The surface that the binder covered was broad and mostly greasy. It belonged to an outer membrane beta-barrel protein from Alteromonadales, and it took in the outer face of several strands along with a helical stretch near the N terminus.

The target had this sequence: MTFKKILPLALILTSPFTMAGDFTPPTNYSIHYDSATISTAAGLEADANVFSFGINNYYTNNLSTKFYLGMGAGDSEASVNGVDTRDKVRVNYMASADVRYELPLSNSFSSYVLVGATFIDIKTTEDILNEKRSDFGMKYGVGLSWAVGDYTAFYAEVNQNLYKSDFEVQSFSAGFKFTF

The starting design, a 69-residue minibinder, had this one: DRSRRERRRRFLRQAKRIIQKISDDVEEYAEKVADDGDDDDDALLFFAAMMIAQLGYIIDVLDRAIERI

Folding the sequences together gives this model.
């Protein structure tokens, strides 16, 4: 399937105006913080912190999508095989989309799984990584969500992105979802 | 009040430029992935299309907000 043929389908799936009729799915807005570890097979490791804003759309009580944009929240030093190099890495921005499935555990507590993708743009102070500044990766993860108010839920998530340039990012995410 | 409206309009236009650049970057990279012709990338391209669609929706919302100020 060519990319140009996929775009109209994705537009239908992500547009609230295309849900037609009197159907109005619940929409959440979210903020979250990522504590991420970037690593390569060559032994490079760097931490990154990202603050993100997202939009969640539900299609059933259990099935939803999330799209978010994130911005890096500071620099981190890179290491190679556990030895600090004093080179700095940060996420310039990221965009991510995923499909989520929620499994209720109680009236106010749920678990969920997700699969998606992330486009990441990374800034470094030196060219030691010899990696592209931008890349795509497939994302998967699991998380927990619990209601902390009538219109607010807290969530915590672990996810992993496997990028096409053979680096990976493992993240712990924490944040809030808000229903309007 | 005129100064406040102009600051809001300038902010929205800057936000639109940033979102448009991100959308252009995602599309450019997705086209390179699609041109490589690797069938294993179909799922990645589906999510890239979702990102582009959502970014386009946000841009449309920003355009309408700028017009109403």
């Amino acid at each position: 399937m060519t990319f140009k043929k996929i775009l109209p389908l994705a537009l239908i799936l992500t547009s609230p105006f295309t849900m037609a009729g009197d159907f109005t799915p619940p929409t959440n807005y979210s903020i979250h913080y990522d504590s991420a570890t970037i690593s390569t097979a060559a032994g490079l490791e760097a931490d990154a912190n990202v603050f993100s804003f997202g939009i969640n759309n539900y299609y059933t009580n259990n099935l939803s999508t999330k799209f978010y944009l994130g911005m890096g929240a500071g620099d981190s030093e890179a290491s190679v095989n556990g030895v600090d190099t004093r080179d700095k890495v940060r996420v310039n921005y990221m965009a991510s989309a995923d499909v989520r499935y929620e499994l209720p555990l109680s009236n106010s507590f749920s678990s969920y799984v997700l699969v998606g993708a992330t486009f990441i743009d990374i800034k470094t102070t030196e060219d030691i990584l010899n990696e592209k500044r931008s890349d795509f990766g497939m994302k998967y993860g699991v998380g927990l969500s619990w209601a902390v108010g009538d219109y607010t839920a807290f969530y915590a998530e672990v996810n992993q992105n496997l990028y096409k340039s053979d680096f990976e990012v493992q993240s712990f995410s924490a944040g809030f979802k808000f229903t309007f | 009040d005129r100064s406040r409206r102009e600051r809001r309009r300038r902010f929205l236009r800057q936000a639109k430029r940033i979102i448009q650049k991100i959308s252009d970057d995602v599309e450019e990279y997705a086209e390179k992935v699609a041109d490589d012709g690797d069938d294993d990338d179909d799922a990645l391209l589906f999510f890239a299309a979702m990102m582009i669609a959502q970014l386009g929706y946000i841009i449309d919302v920003l355009d309408r907000a700028i017009e109403r100020i």

Two binder helices lay against that surface. Each mutant was made from the working design, meaning the best one so far. All the structures and outcomes here came from computer models, and none was tested experimentally.

## Mutant 1: F47K

The binder's F47, in helix 2, rested on a strand patch formed by target D98, V99, V115, G116, A117 and M138. Predicted binding strength for F47K was far lower than for the working design. The mutant found no reliable placement on the target. A charge probably suited this largely nonpolar patch badly, though losing the ring may have mattered as much.

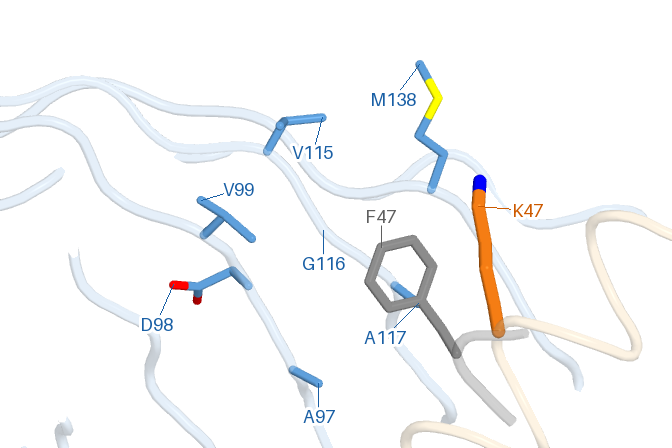
F47K is shown near target V99, V115, G116 and M138, with the old side chain gray, the new one orange and target residues blue. In every panel, a dashed line is a polar contact in that particular model; some don't hold up in repeat predictions, and the text doesn't count them.

## Mutant 2: L45F

L45, also in helix 2, touched F3 in the target's helical stretch. Against the working design, L45F was predicted to make a poorer binder. The ring still met F3, but binder V33 lost target K164 and binder A49 lost target I6. The extra bulk may have nudged the helices out of place.

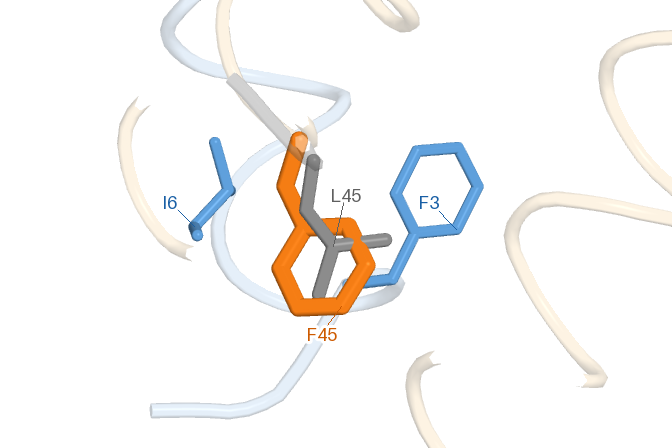
L45F is shown with target F3 and I6.

## Mutant 3: A48L

The small A48 of helix 2 sat against target F136. The A48L variant was modelled as a much weaker binder than the working design. Leucine kept that contact, but binder V26 and A30 lost theirs with F136, despite gains elsewhere with target M1 and A97. The larger side chain likely crowded helix 1 away from the ring.

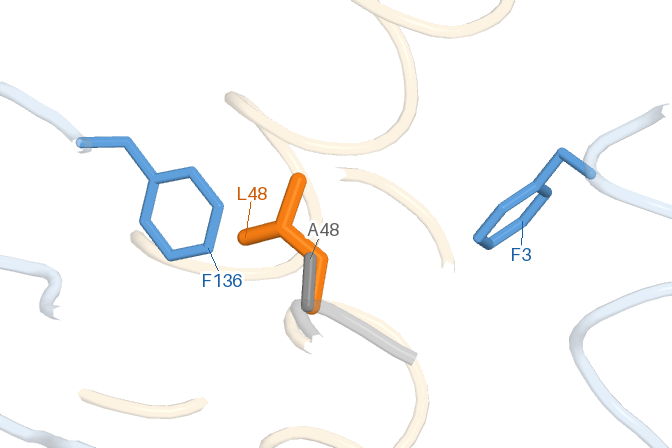
A48L is shown with target F3 and F136.

## Mutant 4: F47L

F47L put leucine in place of the ring lying over target V99, G116 and their neighbors. All told, this mutant was expected to bind far more weakly than the working design. No dependable bound arrangement emerged. Since leucine is also hydrophobic, greasiness alone seemed insufficient here.

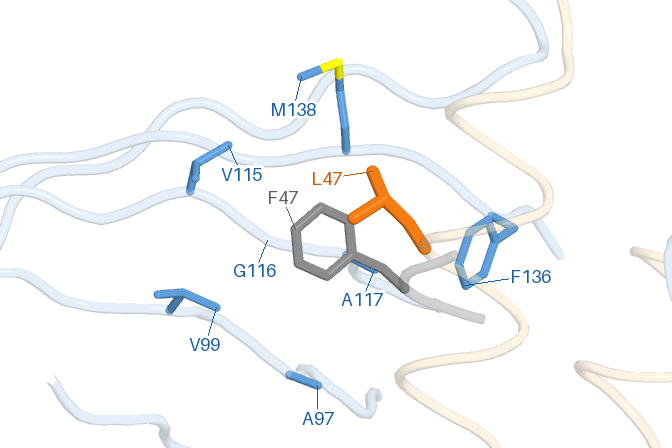
F47L is shown with target V99, V115, G116, A117 and M138.

## Mutant 5: I58T

Farther along helix 2, I58 lay against target I55 and F67. Computed binding strength for I58T fell below that of the working design. Threonine held no lasting contact, probably being too short and polar to cover those nonpolar strand residues.

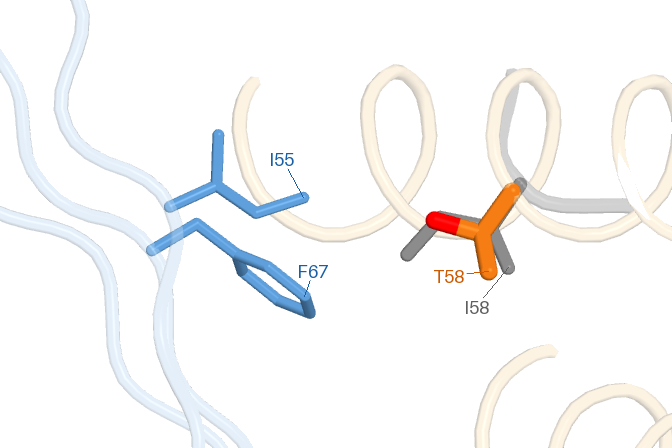
I58T is shown with target I55 and F67.

## Mutant 6: D42E

D42, early in helix 2, only grazed target M1. D42E was predicted to leave binding essentially unchanged, so it was not kept. Glutamate found no steady partner, suggesting that this edge position contributed little.

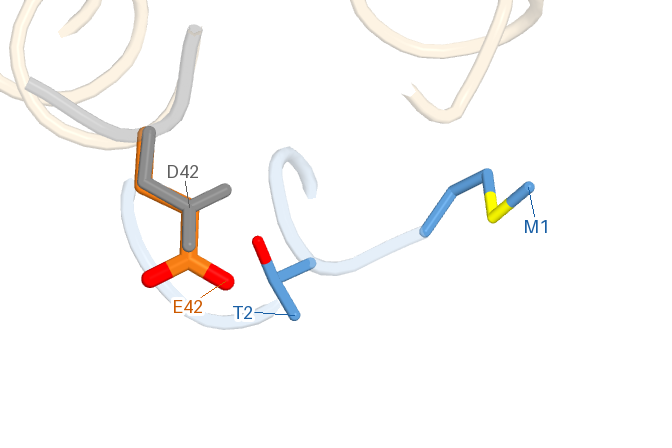
D42E is shown with target M1 and T2.

## Mutant 7: D25E/Y29L/I52F

In helix 1, D25 hydrogen-bonded to target Y93 and touched F119, while Y29 lay along target F119, S134, D135 and F136 and hydrogen-bonded to D135. In helix 2, I52 met target F3 and L7. The D25E/Y29L/I52F variant was modelled as weaker than the working design.

Most contacts survived, but L29 could not make the hydrogen bond, and E25 came near the like charge of target D121. Either might have outweighed a new salt bridge between binder E27 and target K4, though no substitution could be singled out.

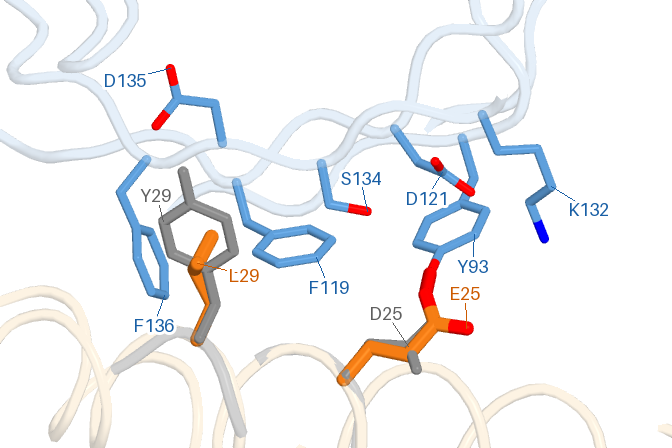
Y29L and D25E are shown with target Y93, F119, D121, D135 and F136.

## Mutant 8: F46V/A49Y/M50L

Along helix 2, F46 touched target I6 and L13, A49 touched target I6 and L7, and M50 reached target A10, T14 and T65. Taken together, F46V/A49Y/M50L was expected to bind more weakly than the working design.

V46 kept only I6, L50 kept only T14, and Y49 turned to target F3, which binder A30 and I52 no longer touched. The combination apparently spoiled the fit along the target's helical stretch.

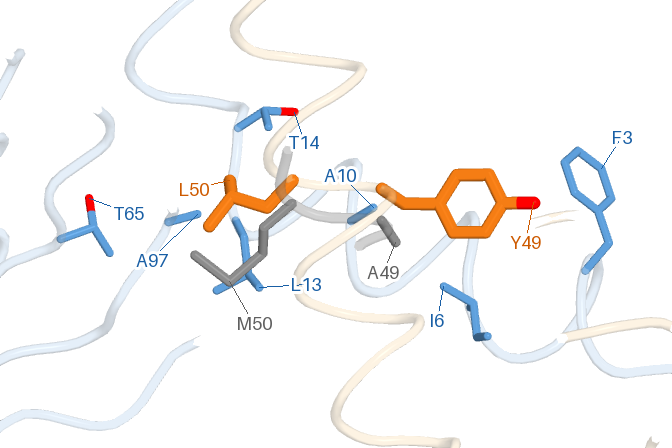
M50L and A49Y are shown with target F3, I6, A10, T14 and T65.

## Mutant 9: E27K/L45M/M50R

E27 in helix 1 brushed target F3, L45 rested on that same ring, and M50 spanned target A10, T14 and T65. Predicted binding strength for E27K/L45M/M50R was lower than for the working design. Neither K27 nor M45 held a contact, and R50 retained only T65. Reduced nonpolar coverage was a plausible cause, with each substitution's share unknown.

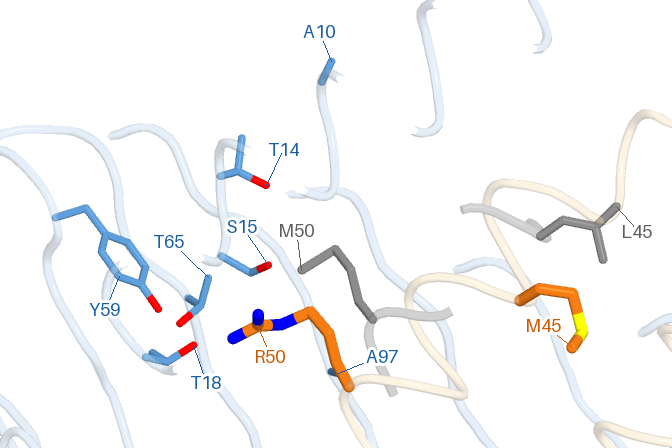
M50R and L45M are shown with target A10, T14 and T65.

## Mutant 10: F47Y

F47Y added a hydroxyl to the ring covering the patch around target G116. Against the working design, it was predicted to give a poorer binder. Tyrosine covered much the same ground and hydrogen-bonded to the backbone of target V115. That bond may not have repaid the cost of burying a polar group.

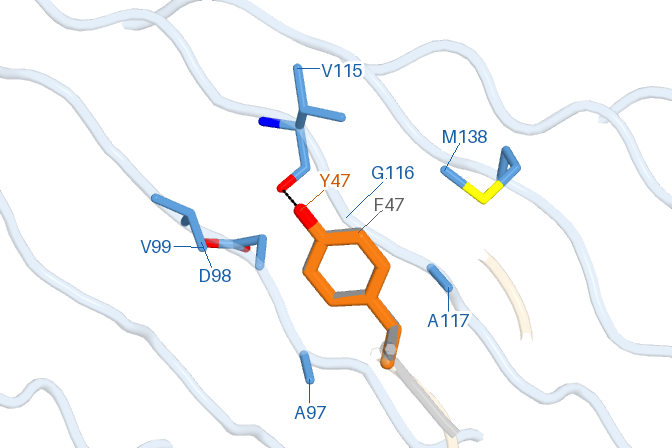
F47Y is shown with target A97, V99, V115, G116 and M138.

## Mutant 11: F47I

F47I offered the same patch, between target V99 and M138, a branched side chain in place of the ring. This variant was computed to be much weaker than the working design. Like the lysine and leucine mutants, it lacked a trustworthy position on the target. Glycine has no side chain, so target G116 probably left a shallow hollow best filled by a flat ring.

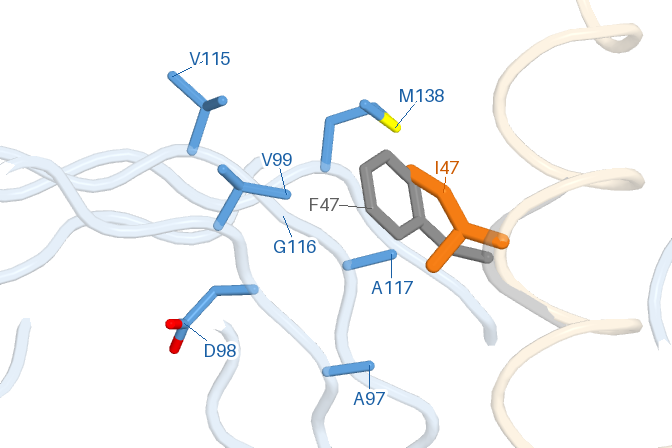
F47I is shown with target V99, V115, G116, A117 and M138.

## Mutant 12: Y29K

In helix 1, Y29 lay across target F119 and S134 through F136, hydrogen-bonding to D135. All told, Y29K was predicted to bind more strongly, and it became the working design.

Lysine still touched F119, D135 and F136, but hydrogen-bonded to the backbone of S134. Elsewhere, binder M50 gained target A97, while binder A49 lost target I6 and L7. The lysine's carbon chain probably preserved the packing while its positive tip suited the neighborhood of acidic D135.

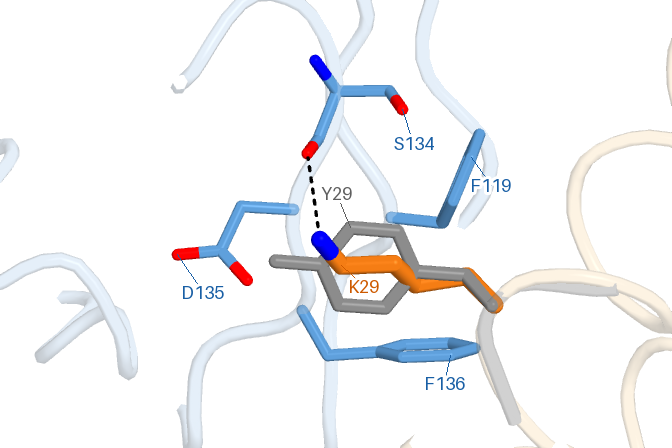
Y29K is shown with target F119, S134, D135 and F136, the old binder laid onto the new pose.

## Mutant 13: I22V/A43V/Y57Q

I22 in helix 1 contacted target L69 and Y93. In helix 2, A43 now just skimmed target M138, and Y57 touched target T18. Modelled binding strength for I22V/A43V/Y57Q was about level with the working design, which stayed in place.

Both valines kept the old contacts, and Q57 hydrogen-bonded to target S15. Gains and losses elsewhere may have cancelled: binder A49 recovered target I6 and L7, for instance, while binder F47 lost target M138.

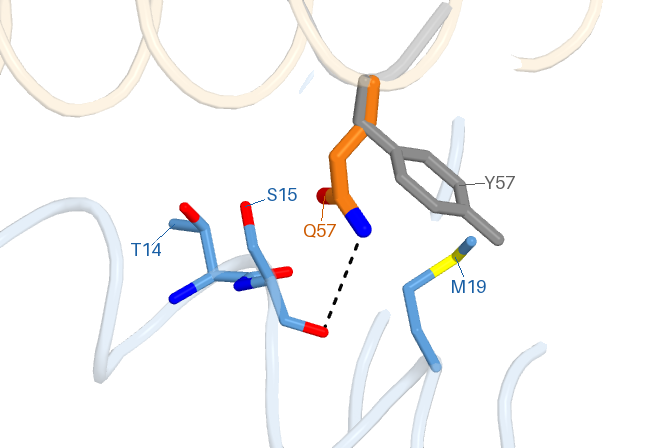
Y57Q is shown with target T14, S15 and M19, the old binder laid onto the new pose.

## Mutant 14: Q14E/I18F/V33Y

In helix 1, Q14 and I18 had no regular contact with the target, while V33 touched K164 in a target loop. Against the working design, Q14E/I18F/V33Y was predicted to make a better binder, and all three substitutions were carried forward.

E14 stayed out of contact, but F18 reached target M71 and Y93. Y33 kept K164, added target F136 and hydrogen-bonded to target D135. Binder A49 also regained target I6 and L7. The rings plausibly extended the interface in both directions along helix 1, although neither was tested alone.

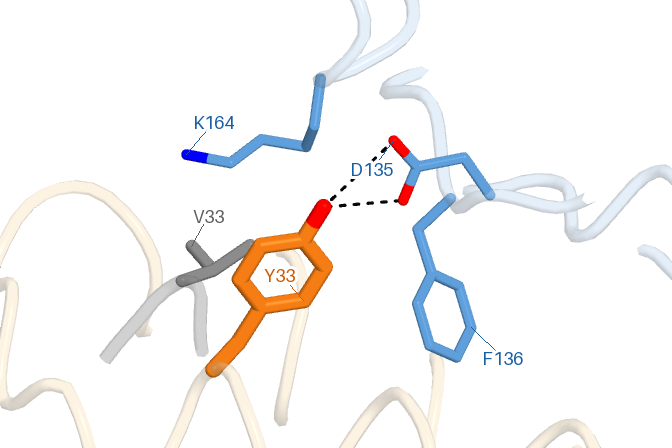
V33Y is shown with target D135, F136 and K164.

## Mutant 15: A15S/D41N/A65M

A15 in helix 1 and A65 in helix 2 stood clear of the target, whereas binder D41 formed a salt bridge with target K164. The A15S/D41N/A65M variant was computed to be neither stronger nor weaker than the working design, and was set aside. S15 and M65 remained unengaged. N41 hydrogen-bonded to K164, which perhaps made up for the lost charge pair.

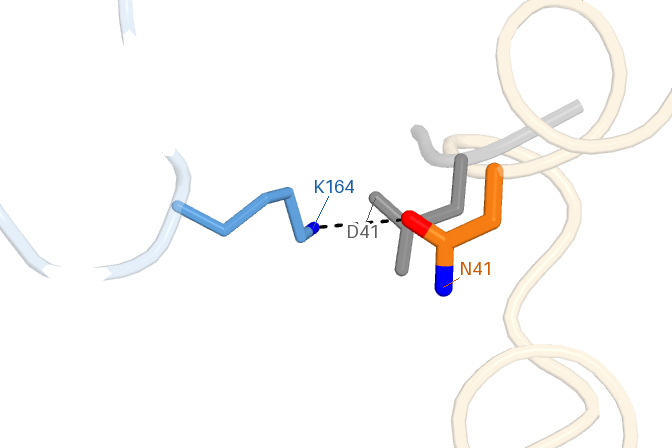
D41N is shown with target K164.

## Mutant 16: V26I

V26 in helix 1 nestled against target F119 and F136. In the end, V26I was expected to bind about as well as the working design, so valine stayed. Isoleucine touched the same rings, and binder L55 lost target L69. The extra carbon seemed to be tolerated without adding anything useful.

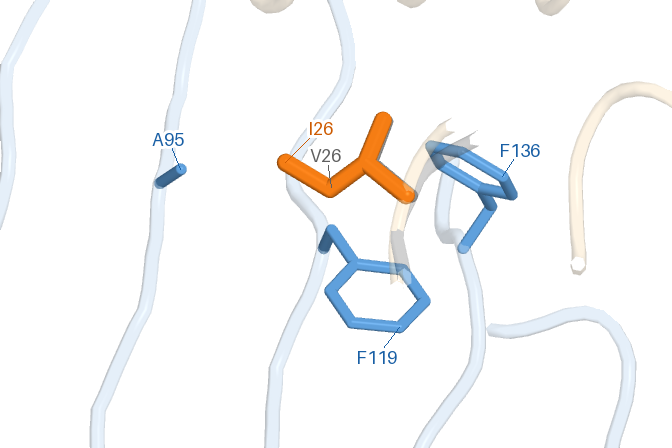
V26I is shown with target A95, F119 and F136.

## The resulting design

The best design overall carried Q14E/I18F/Y29K/V33Y, all in helix 1. It was predicted to bind more strongly than the starting design, with a confidently modelled interface.

Its sequence was: DRSRRERRRRFLREAKRFIQKISDDVEEKAEKYADDGDDDDDALLFFAAMMIAQLGYIIDVLDRAIERI

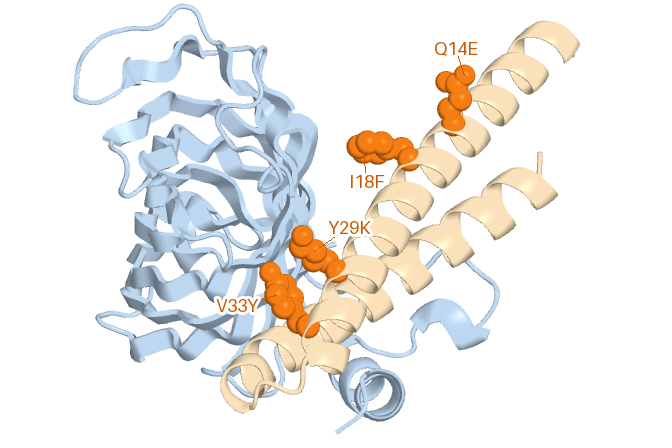
The whole final complex is shown with the target pale blue, the binder pale orange and side chains that differ from the start as orange spheres.

The predictions favored a close-fitting hydrophobic core on binder helix 2. Position 47 needed phenylalanine over the patch around target G116, where tyrosine fell short and lysine, leucine and isoleucine were far worse. They also favored a small alanine at 48 beside target F136, leucine over phenylalanine at 45, and isoleucine over threonine at 58. Binder M51 and L55 covered the strands around target F67, but were never varied.

On helix 1, the models favored valine or isoleucine at 26, lysine at 29 near target S134 and D135, and, as a jointly tested pair, aromatic rings at 18 and 33. Edge positions such as 41 and 42 appeared tolerant of similar polar residues. The changes to avoid, by these predictions, were added bulk where the fit was already snug, polar groups on the greasy strands, and combinations that loosened the binder's cover of the target's N-terminal helical stretch.